The target was a DUF488 domain-containing protein from Candidatus Bipolaricaulota, possibly a single domain of it: MALRQTYLSMKSKLPPGAETVLVMRGRGNDDLAPAEELFHEFSELKGEFVPGCGYPSAIHYAWEKSDYERRFRSQIRANPRALARLKELADRATTRDIFLICYEGEDKPCHRHLLLEIAQEEFGAIVDPRPFRPAGDPNSP

The starting binder was a nanobody: EVQLVESGGGLVQAGESLRLSCAASGSDEGFDYMGWYRQPPGKQREGVAAIFLGGSKYYAESVKGRFAISKANAKNTVYLQMNSLRPEDTAVYYCKVILYDEQYWGQGTQVTVSS

Folding the sequences together gives this model.
């Protein structure tokens, strides 16, 4: 049993009894979502992306150019409500799998991975960051 | 399918007000992001204001205190109240919505502010 991650289009393939937590802004866990300013800057940078500029996608470009990882980690560690929510999830994850869910697939950076790292670093959470693979899927990495 | 209908643009004098509206269809749960961008003459499109599904808001620094964004949830309609307009606010204003990870743009409406 661990704190885990996946993305929205995989949610329907999760086993029965798996708990899911949506960490996109506006979906009930806003303290674990990027702040409005970071979200907006990230969205603008995605729109500025030009293929061939040395980044594999608009998301990779915007992630790097917004300094997303540093800013998001700082946001979470500075917010007592975010830390309390992560601790509560970490404690419950000892008795069930809990999946943090965003939109981005496994080939793109996403703040859900940073949340797992922070939970482990701050609370000693048991985390499993590996991509979820449905049973019997021969094409899943 | 997401469809956007914008209205409310026009020609006004500096110091006056306008109210833009954008009616969005195609989601029963609401949109993750509803907002306004503008494209000034000869410049790139830039963000102006946004309202998120949970009701929090974002404003560009150049419009804080002058512009107010709001939403009528029952109609999926976003409004931009633009007060104390300046000539540099002259632009084509675009409604933008995000549903999940997909972005959708309105046709644009011209706002012209004369001195």
């Amino acid at each position: 049993m661990a704190l885990r991650q996946t993305y929205l289009s995989m949610k329907s393939k999760l086993p029965p009894g798996a708990e899911t937590v949506l960490v996109m802004r506006g979906r009930g866990n806003d303290d674990l979502a990027p702040a409005e300013e970071l979200f907006h800057e990230f969205s603008e940078l995605k729109g500025e992306f030009v293929p061939g500029c040395g980044y594999p996608s608009a998301i990779h470009y915007a992630w790097e150019k917004s300094d997303y990882e540093r800013r998001f980690r700082s946001q979470i560690r500075a917010n007592p409500r975010a830390l309390a929510r992560l601790k509560e999830l970490a404690d419950r994850a000892t008795t069930r799998d809990i999946f943090l869910i965003c939109y981005e697939g496994e080939d793109k950076p996403c703040h859900r991975h940073l949340l797992l790292e922070i939970a482990q670093e701050e609370f000693g959470a048991i985390v499993d960051p590996r991509p979820f693979r449905p049973a019997g899927d021969p094409n899943s990495p | 399918e997401v469809q956007l209908v914008e209205s409310g643009g026009g020609l006004v004098q500096a110091g006056e007000s306008l109210r833009l509206s954008c009616a969005a269809s195609g989601s029963d749960e609401g949109f993750d992001y509803m907002g306004w961008y503008r494209q000034p003459p000869g410049k790139q499109r830039e963000g102006v204001a946004a309202i998120f599904l949970g009701g929090s808001k974002y404003y560009a620094e150049s419009v804080k205190g002058r512009f107010a964004i709001s939403k009528a949830n029952a109609k999926n309609t976003v409004y931009l109240q633009m007060n104390s307009l300046r000539p540099e606010d002259t632009a084509v204003y675009y409604c933008k919505v995000i549903l999940y990870d997909e972005q959708y743009w309105g046709q644009g409406t011209q706002v012209t502010v004369s001195s």

The site centered on a helical stretch of the target from E36 to E48, where F39 and H40 lay among glutamates, with loop residues such as R27 and Y103 nearby. Numbering is sequential along each chain and follows no antibody scheme. Mutated positions belong to the binder, and their contact partners to the target. All structures and binding effects described here were computed, not measured.

The first variant, Y33W, enlarged a CDR1 tyrosine that rested against target F39 and hydrogen-bonded to H40. It scored below the starting design, which was kept. No reliable binding mode emerged, possibly because the larger ring did not fit among its existing neighbors.

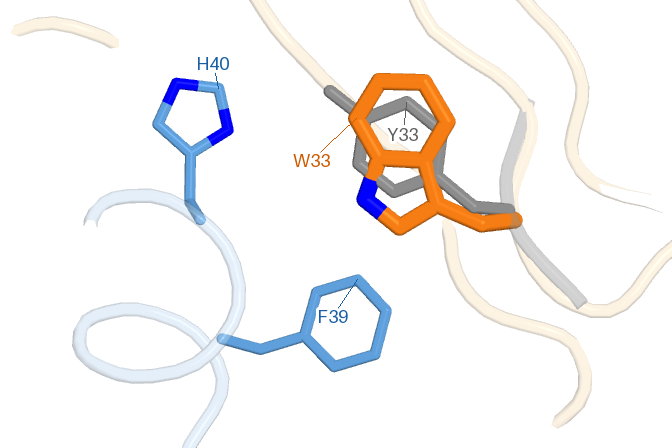
Y33W overlaid on the earlier pose, with the old side chain gray, the new one orange, and target F39 and H40 blue. Dashes in these pictures mark polar contacts in a single prediction; some don't hold up in repeat predictions, and the text doesn't count them.

Y33W+F52L paired that mutation with a change in CDR2, where F52 touched target R25, E36 and F39. This variant scored far above the start and became the working design. The binder shifted: W33 lay across F39, H40, S43 and E44, still bonding to H40, while L52 touched E36 and F39. Binder Y37 gained a hydrogen bond to the E44 backbone, and binder D32 lost one to Y103. Since tryptophan alone had been disfavored, the smaller leucine probably allowed a pose that accommodated it.

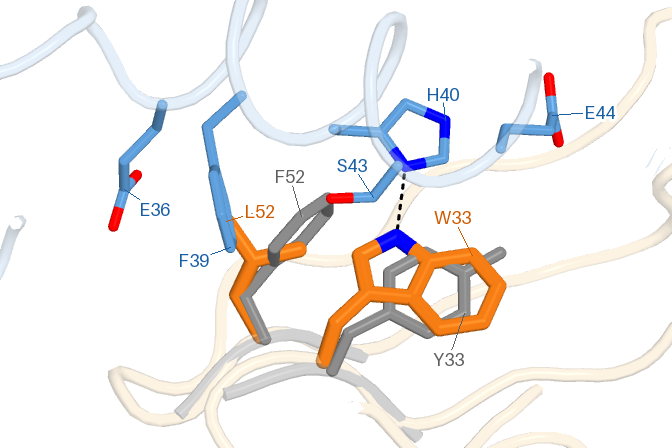
Y33W+F52L, with the old binder overlaid on the new pose, beside target E36, F39, H40, S43 and E44.

S56R replaced a CDR2 serine that hydrogen-bonded to target E36. The calculation strongly disfavored it and could not place the binder with confidence. Although arginine complements glutamate in charge, it may have been too long for a space suited to a short hydroxyl side chain.

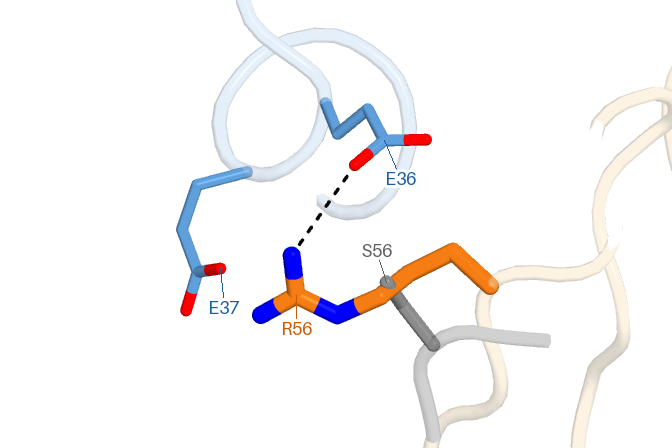
S56R beside target E36 and E37.

W33Y+S56T restored tyrosine where tryptophan spanned the target helix, and added a methyl group to the serine bonded to E36. It scored about level with the working design, which was retained. Y33 now touched S43 and E44 and bonded to E44, while T56 preserved the E36 bond. Tryptophan thus appeared dispensable in this background, which included L52.

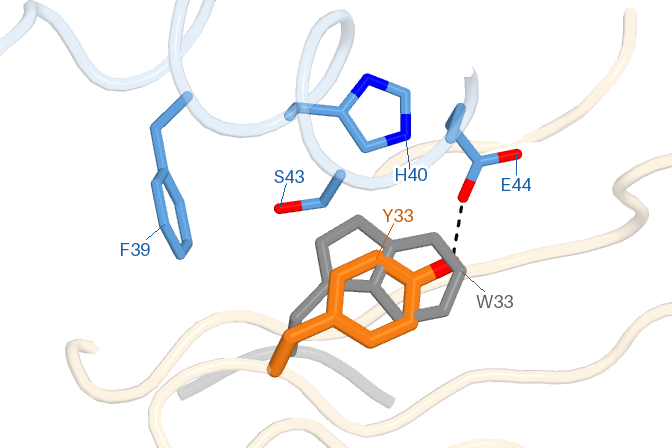
W33Y beside target F39, H40, S43 and E44.

In CDR3, K96R+Q103N altered two residues that bonded to the target backbone, K96 at S43 and Q103 at K46 and G47. The pair scored far below the working design. No dependable complex was predicted. Backbone partners have little freedom to move, so altered side-chain reach may have mattered, though neither mutation was tested alone.

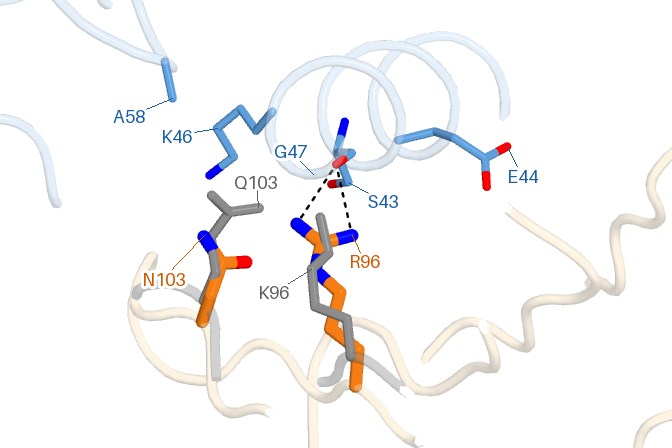
K96R+Q103N near target S43, E44, K46 and G47.

G54S+S56T changed a CDR2 glycine with no steady target contact, along with the serine bonded to E36. It was favored by the calculation, and both mutations were carried forward. S54 and T56 each hydrogen-bonded to E36, and binder Y58 gained a bond to the E37 backbone. An extra hydroxyl donor for the carboxylate plausibly helped, although the two contributions were not separated.

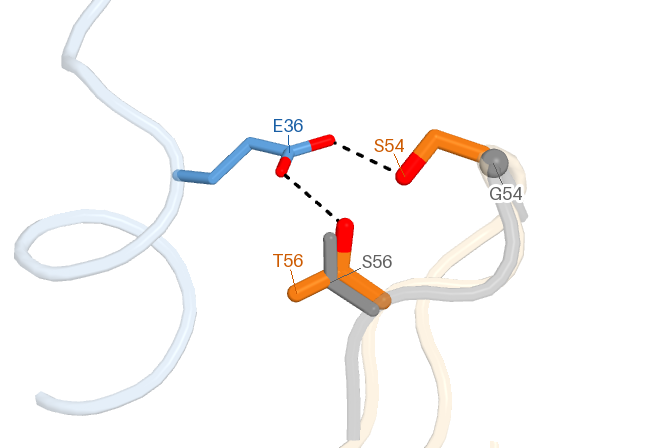
G54S+S56T beside target E36.

W33Q+Y58N exchanged two aromatic residues for amides: W33 on the helix face, and Y58 in CDR2, which lay against target E37 and H40. The variant scored far below the working design. Its binding mode was uncertain, perhaps because both broad surfaces around H40 had gone.

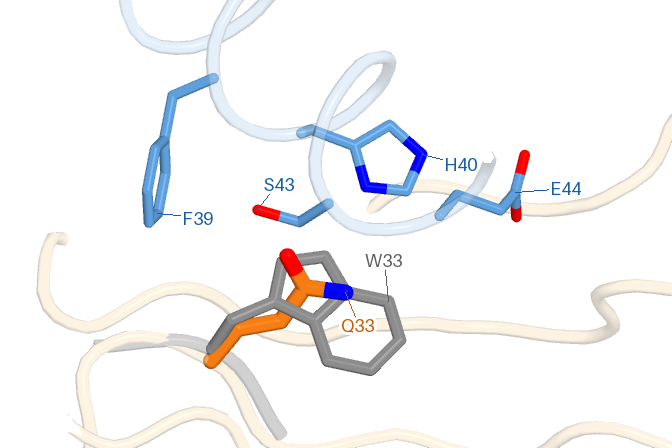
W33Q overlaid on the earlier pose, with target F39, H40, S43 and E44.

E29D+W33E shortened a CDR1 glutamate that grazed target R27 and put an acid in place of the helix-covering tryptophan. This combination was strongly disfavored. D29 made no steady contact, and E33 hydrogen-bonded to H40 and S43 without reproducing the ring's packing. Lost surface and added negative charge beside an acidic helix were both plausible costs.

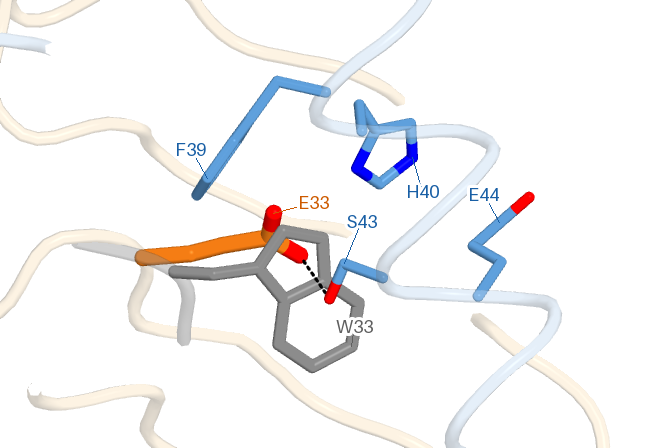
W33E beside target F39, H40, S43 and E44.

Y58Q changed only the tyrosine that contacted target E37 and H40. It scored far below the working design, and no convincing pose was found. Glutamine can also form hydrogen bonds, so the ring's shape and reach probably mattered here.

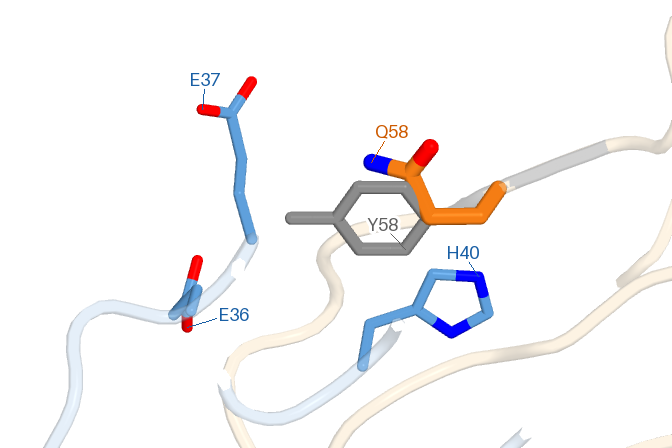
Y58Q overlaid on the earlier pose, with target E36, E37 and H40.

Q103E introduced a charge where binder Q103 touched target K46 and bonded to the G47 backbone. The calculation was essentially indifferent, and glutamine stayed. E103 formed a salt bridge with K46 but lacked the backbone bond, suggesting a roughly even exchange.

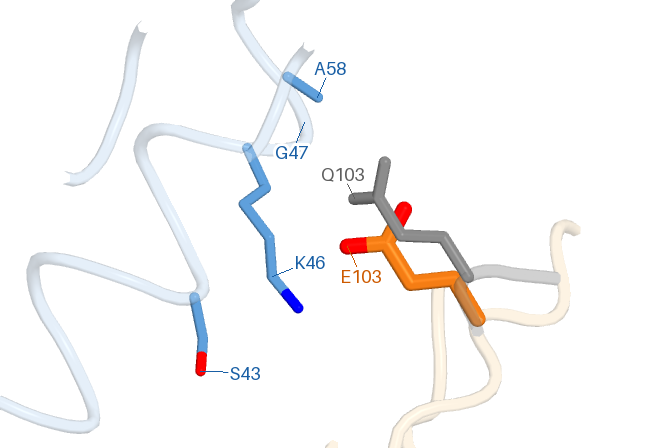
Q103E near target S43, K46 and G47.

E29Y+W33H placed a ring at the position grazing target R27 and a smaller ring on the helix face. It scored below the working design. Y29 settled against R27 and bonded to target Y103, while H33 kept the H40 bond but packed only against F39 and S43. The new loop contacts apparently did not make up for thinner coverage of the helix.

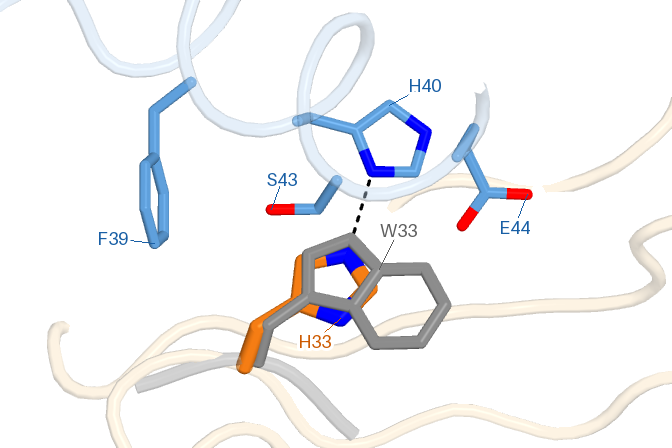
W33H beside target F39, H40, S43 and E44.

K96Y replaced the lysine bonded to the backbone of target S43. The calculation disfavored it heavily. Y96 nevertheless bonded to the S43 and G47 backbones, so its own contacts did not explain the result. Elsewhere, binder W33 lost contact with E44 and binder G47 lost its bond to E48, hinting that the bulky ring disturbed the wider fit.

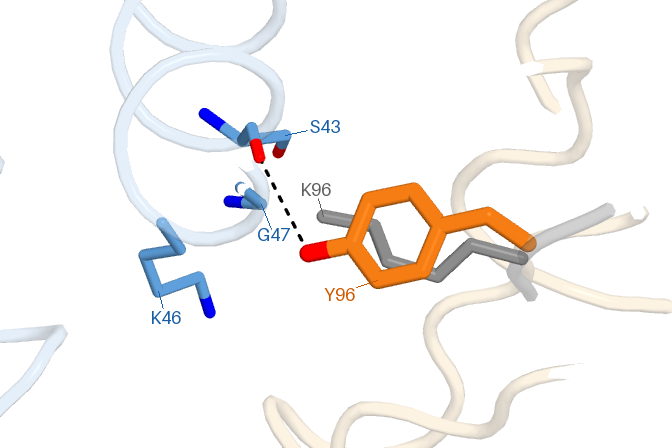
K96Y beside target S43, K46 and G47.

T56H+K96Q changed the hydrogen-bond partners of target E36 and S43, respectively. It fell far below the working design. H56 still bonded to E36, but Q96 had no steady partner, and binder W33 lost its bond to H40. Loss of the lysine was the likelier cause, in keeping with the other variants at position 96.

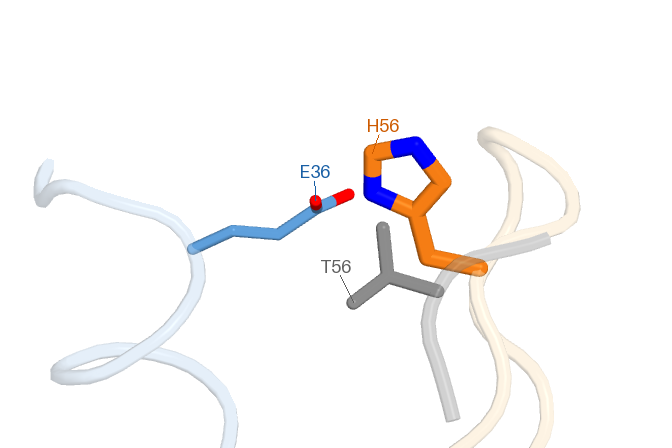
T56H beside target E36.

D101G removed a CDR3 side chain that rested on target Y103. The variant scored above the working design and replaced it. G101 only brushed K46 and Y103, so no new contact explained the gain. Glycine may have relaxed the loop or removed an unfavorable charge, as D101 had been close to target E104 in the starting model.

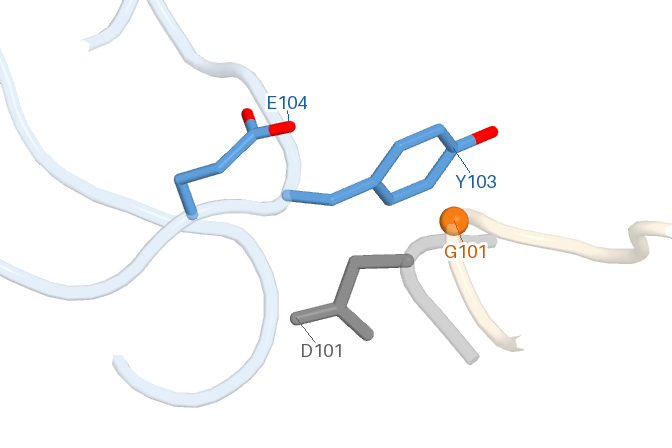
D101G beside target Y103 and E104.

Y58G+G101T removed the ring lying against target E37 and H40 and added a branched side chain where glycine brushed K46 and Y103. It was strongly disfavored, with no reliably placed complex. The missing tyrosine could have accounted for this, leaving the effect of threonine unknown.

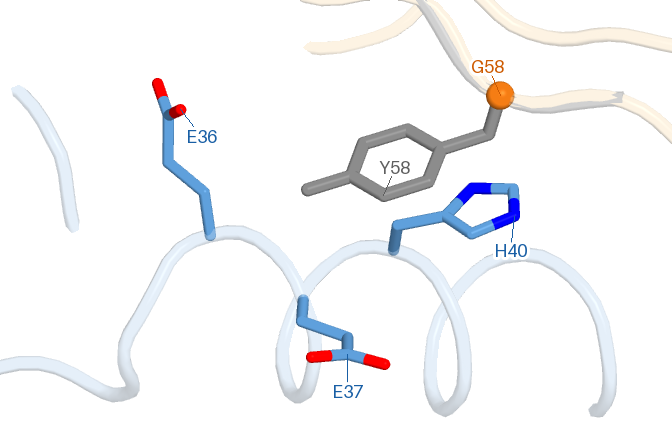
Y58G overlaid on the earlier pose, with target E36, E37 and H40.

W33H, now alone, shrank the ring spanning target F39, H40, S43 and E44. It scored below the working design. H33 held the H40 bond but no longer reached E44, and binder Y37 exchanged its bonds to the S43 and E44 backbones for one to the E44 side chain. The larger ring seemed to support its neighbor's contacts as well as its own.

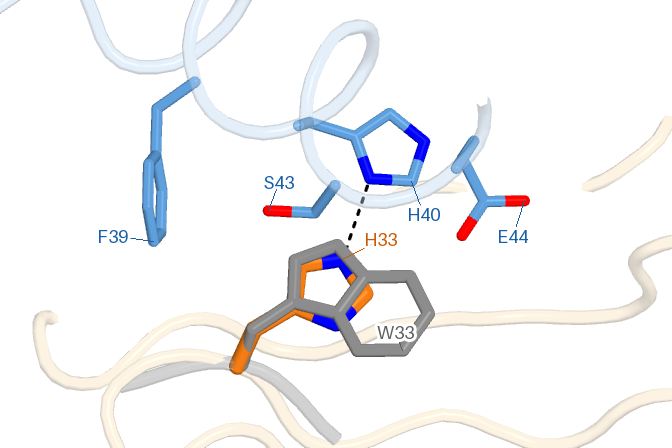
W33H with target F39, H40, S43 and E44.

W33N+A50Q replaced the same tryptophan and lengthened a CDR2 alanine that scarcely reached target H40. The result scored far below the working design. Q50 packed against H40 and bonded to it, but N33 touched only F39, and binder Y37 lost contacts with E44. A new partner for H40 apparently could not substitute for an aromatic surface.

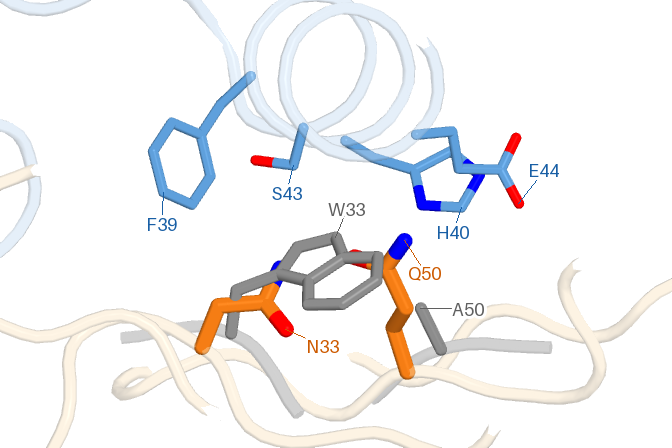
W33N+A50Q beside target F39, H40, S43 and E44.

L52M+Y58L altered the leucine on target E36 and F39 and the tyrosine on E37 and H40. The calculation strongly disfavored the pair and gave no trustworthy pose. This matched the other replacements of Y58 and suggested that hydrophobicity alone was insufficient there, although methionine may have contributed.

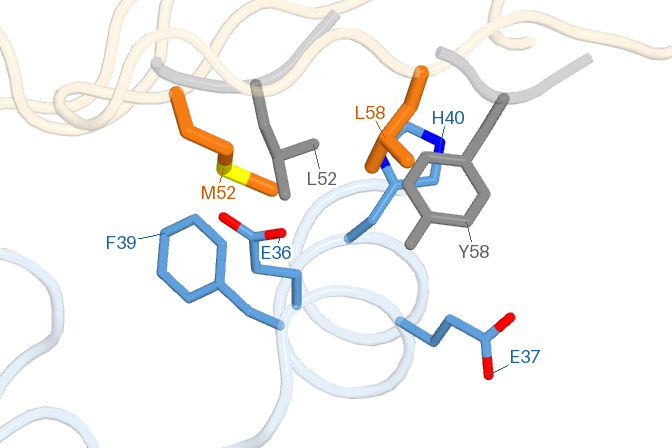
L52M+Y58L beside target E36, E37, F39 and H40.

The best design overall carried Y33W+F52L+G54S+S56T+D101G, scored far above the start, and had a confidently predicted interface: EVQLVESGGGLVQAGESLRLSCAASGSDEGFDWMGWYRQPPGKQREGVAAILLSGTKYYAESVKGRFAISKANAKNTVYLQMNSLRPEDTAVYYCKVILYGEQYWGQGTQVTVSS

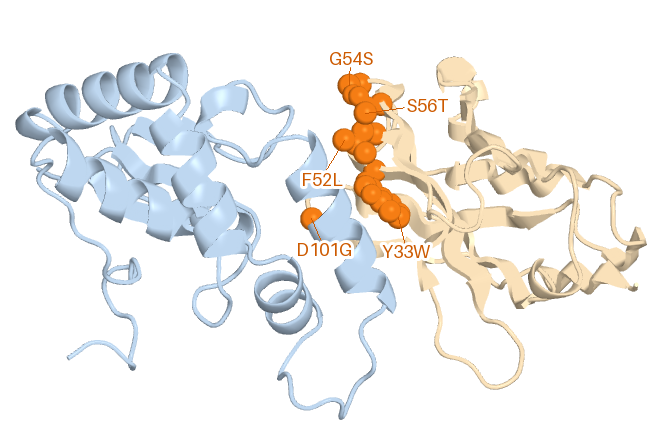
The final complex, with the target pale blue, the binder pale orange, and side chains that differ from the start as orange spheres.

Against this target, the predictions favored aromatic cover of the helix around F39 and H40, bordered by well-placed hydrogen bonds. On the binder, that meant tyrosine at 58 and a large ring at 33 together with leucine at 52. Tryptophan served at 33, though a variant with Y33 and T56 scored comparably. Short hydroxyl side chains at 54 and 56 suited target E36, and lysine at 96 suited the S43 backbone. Binder Y37, R45 and G47 added framework hydrogen bonds and D32 formed a salt bridge with target R27, but none of these was varied. Position 103 accepted glutamine or glutamate, and glycine was preferred to aspartate at 101. The predictions disfavored arginine at 56, variants with histidine or a nonaromatic polar residue at 33, and every variant that gave up Y58 or K96, even when new hydrogen bonds appeared.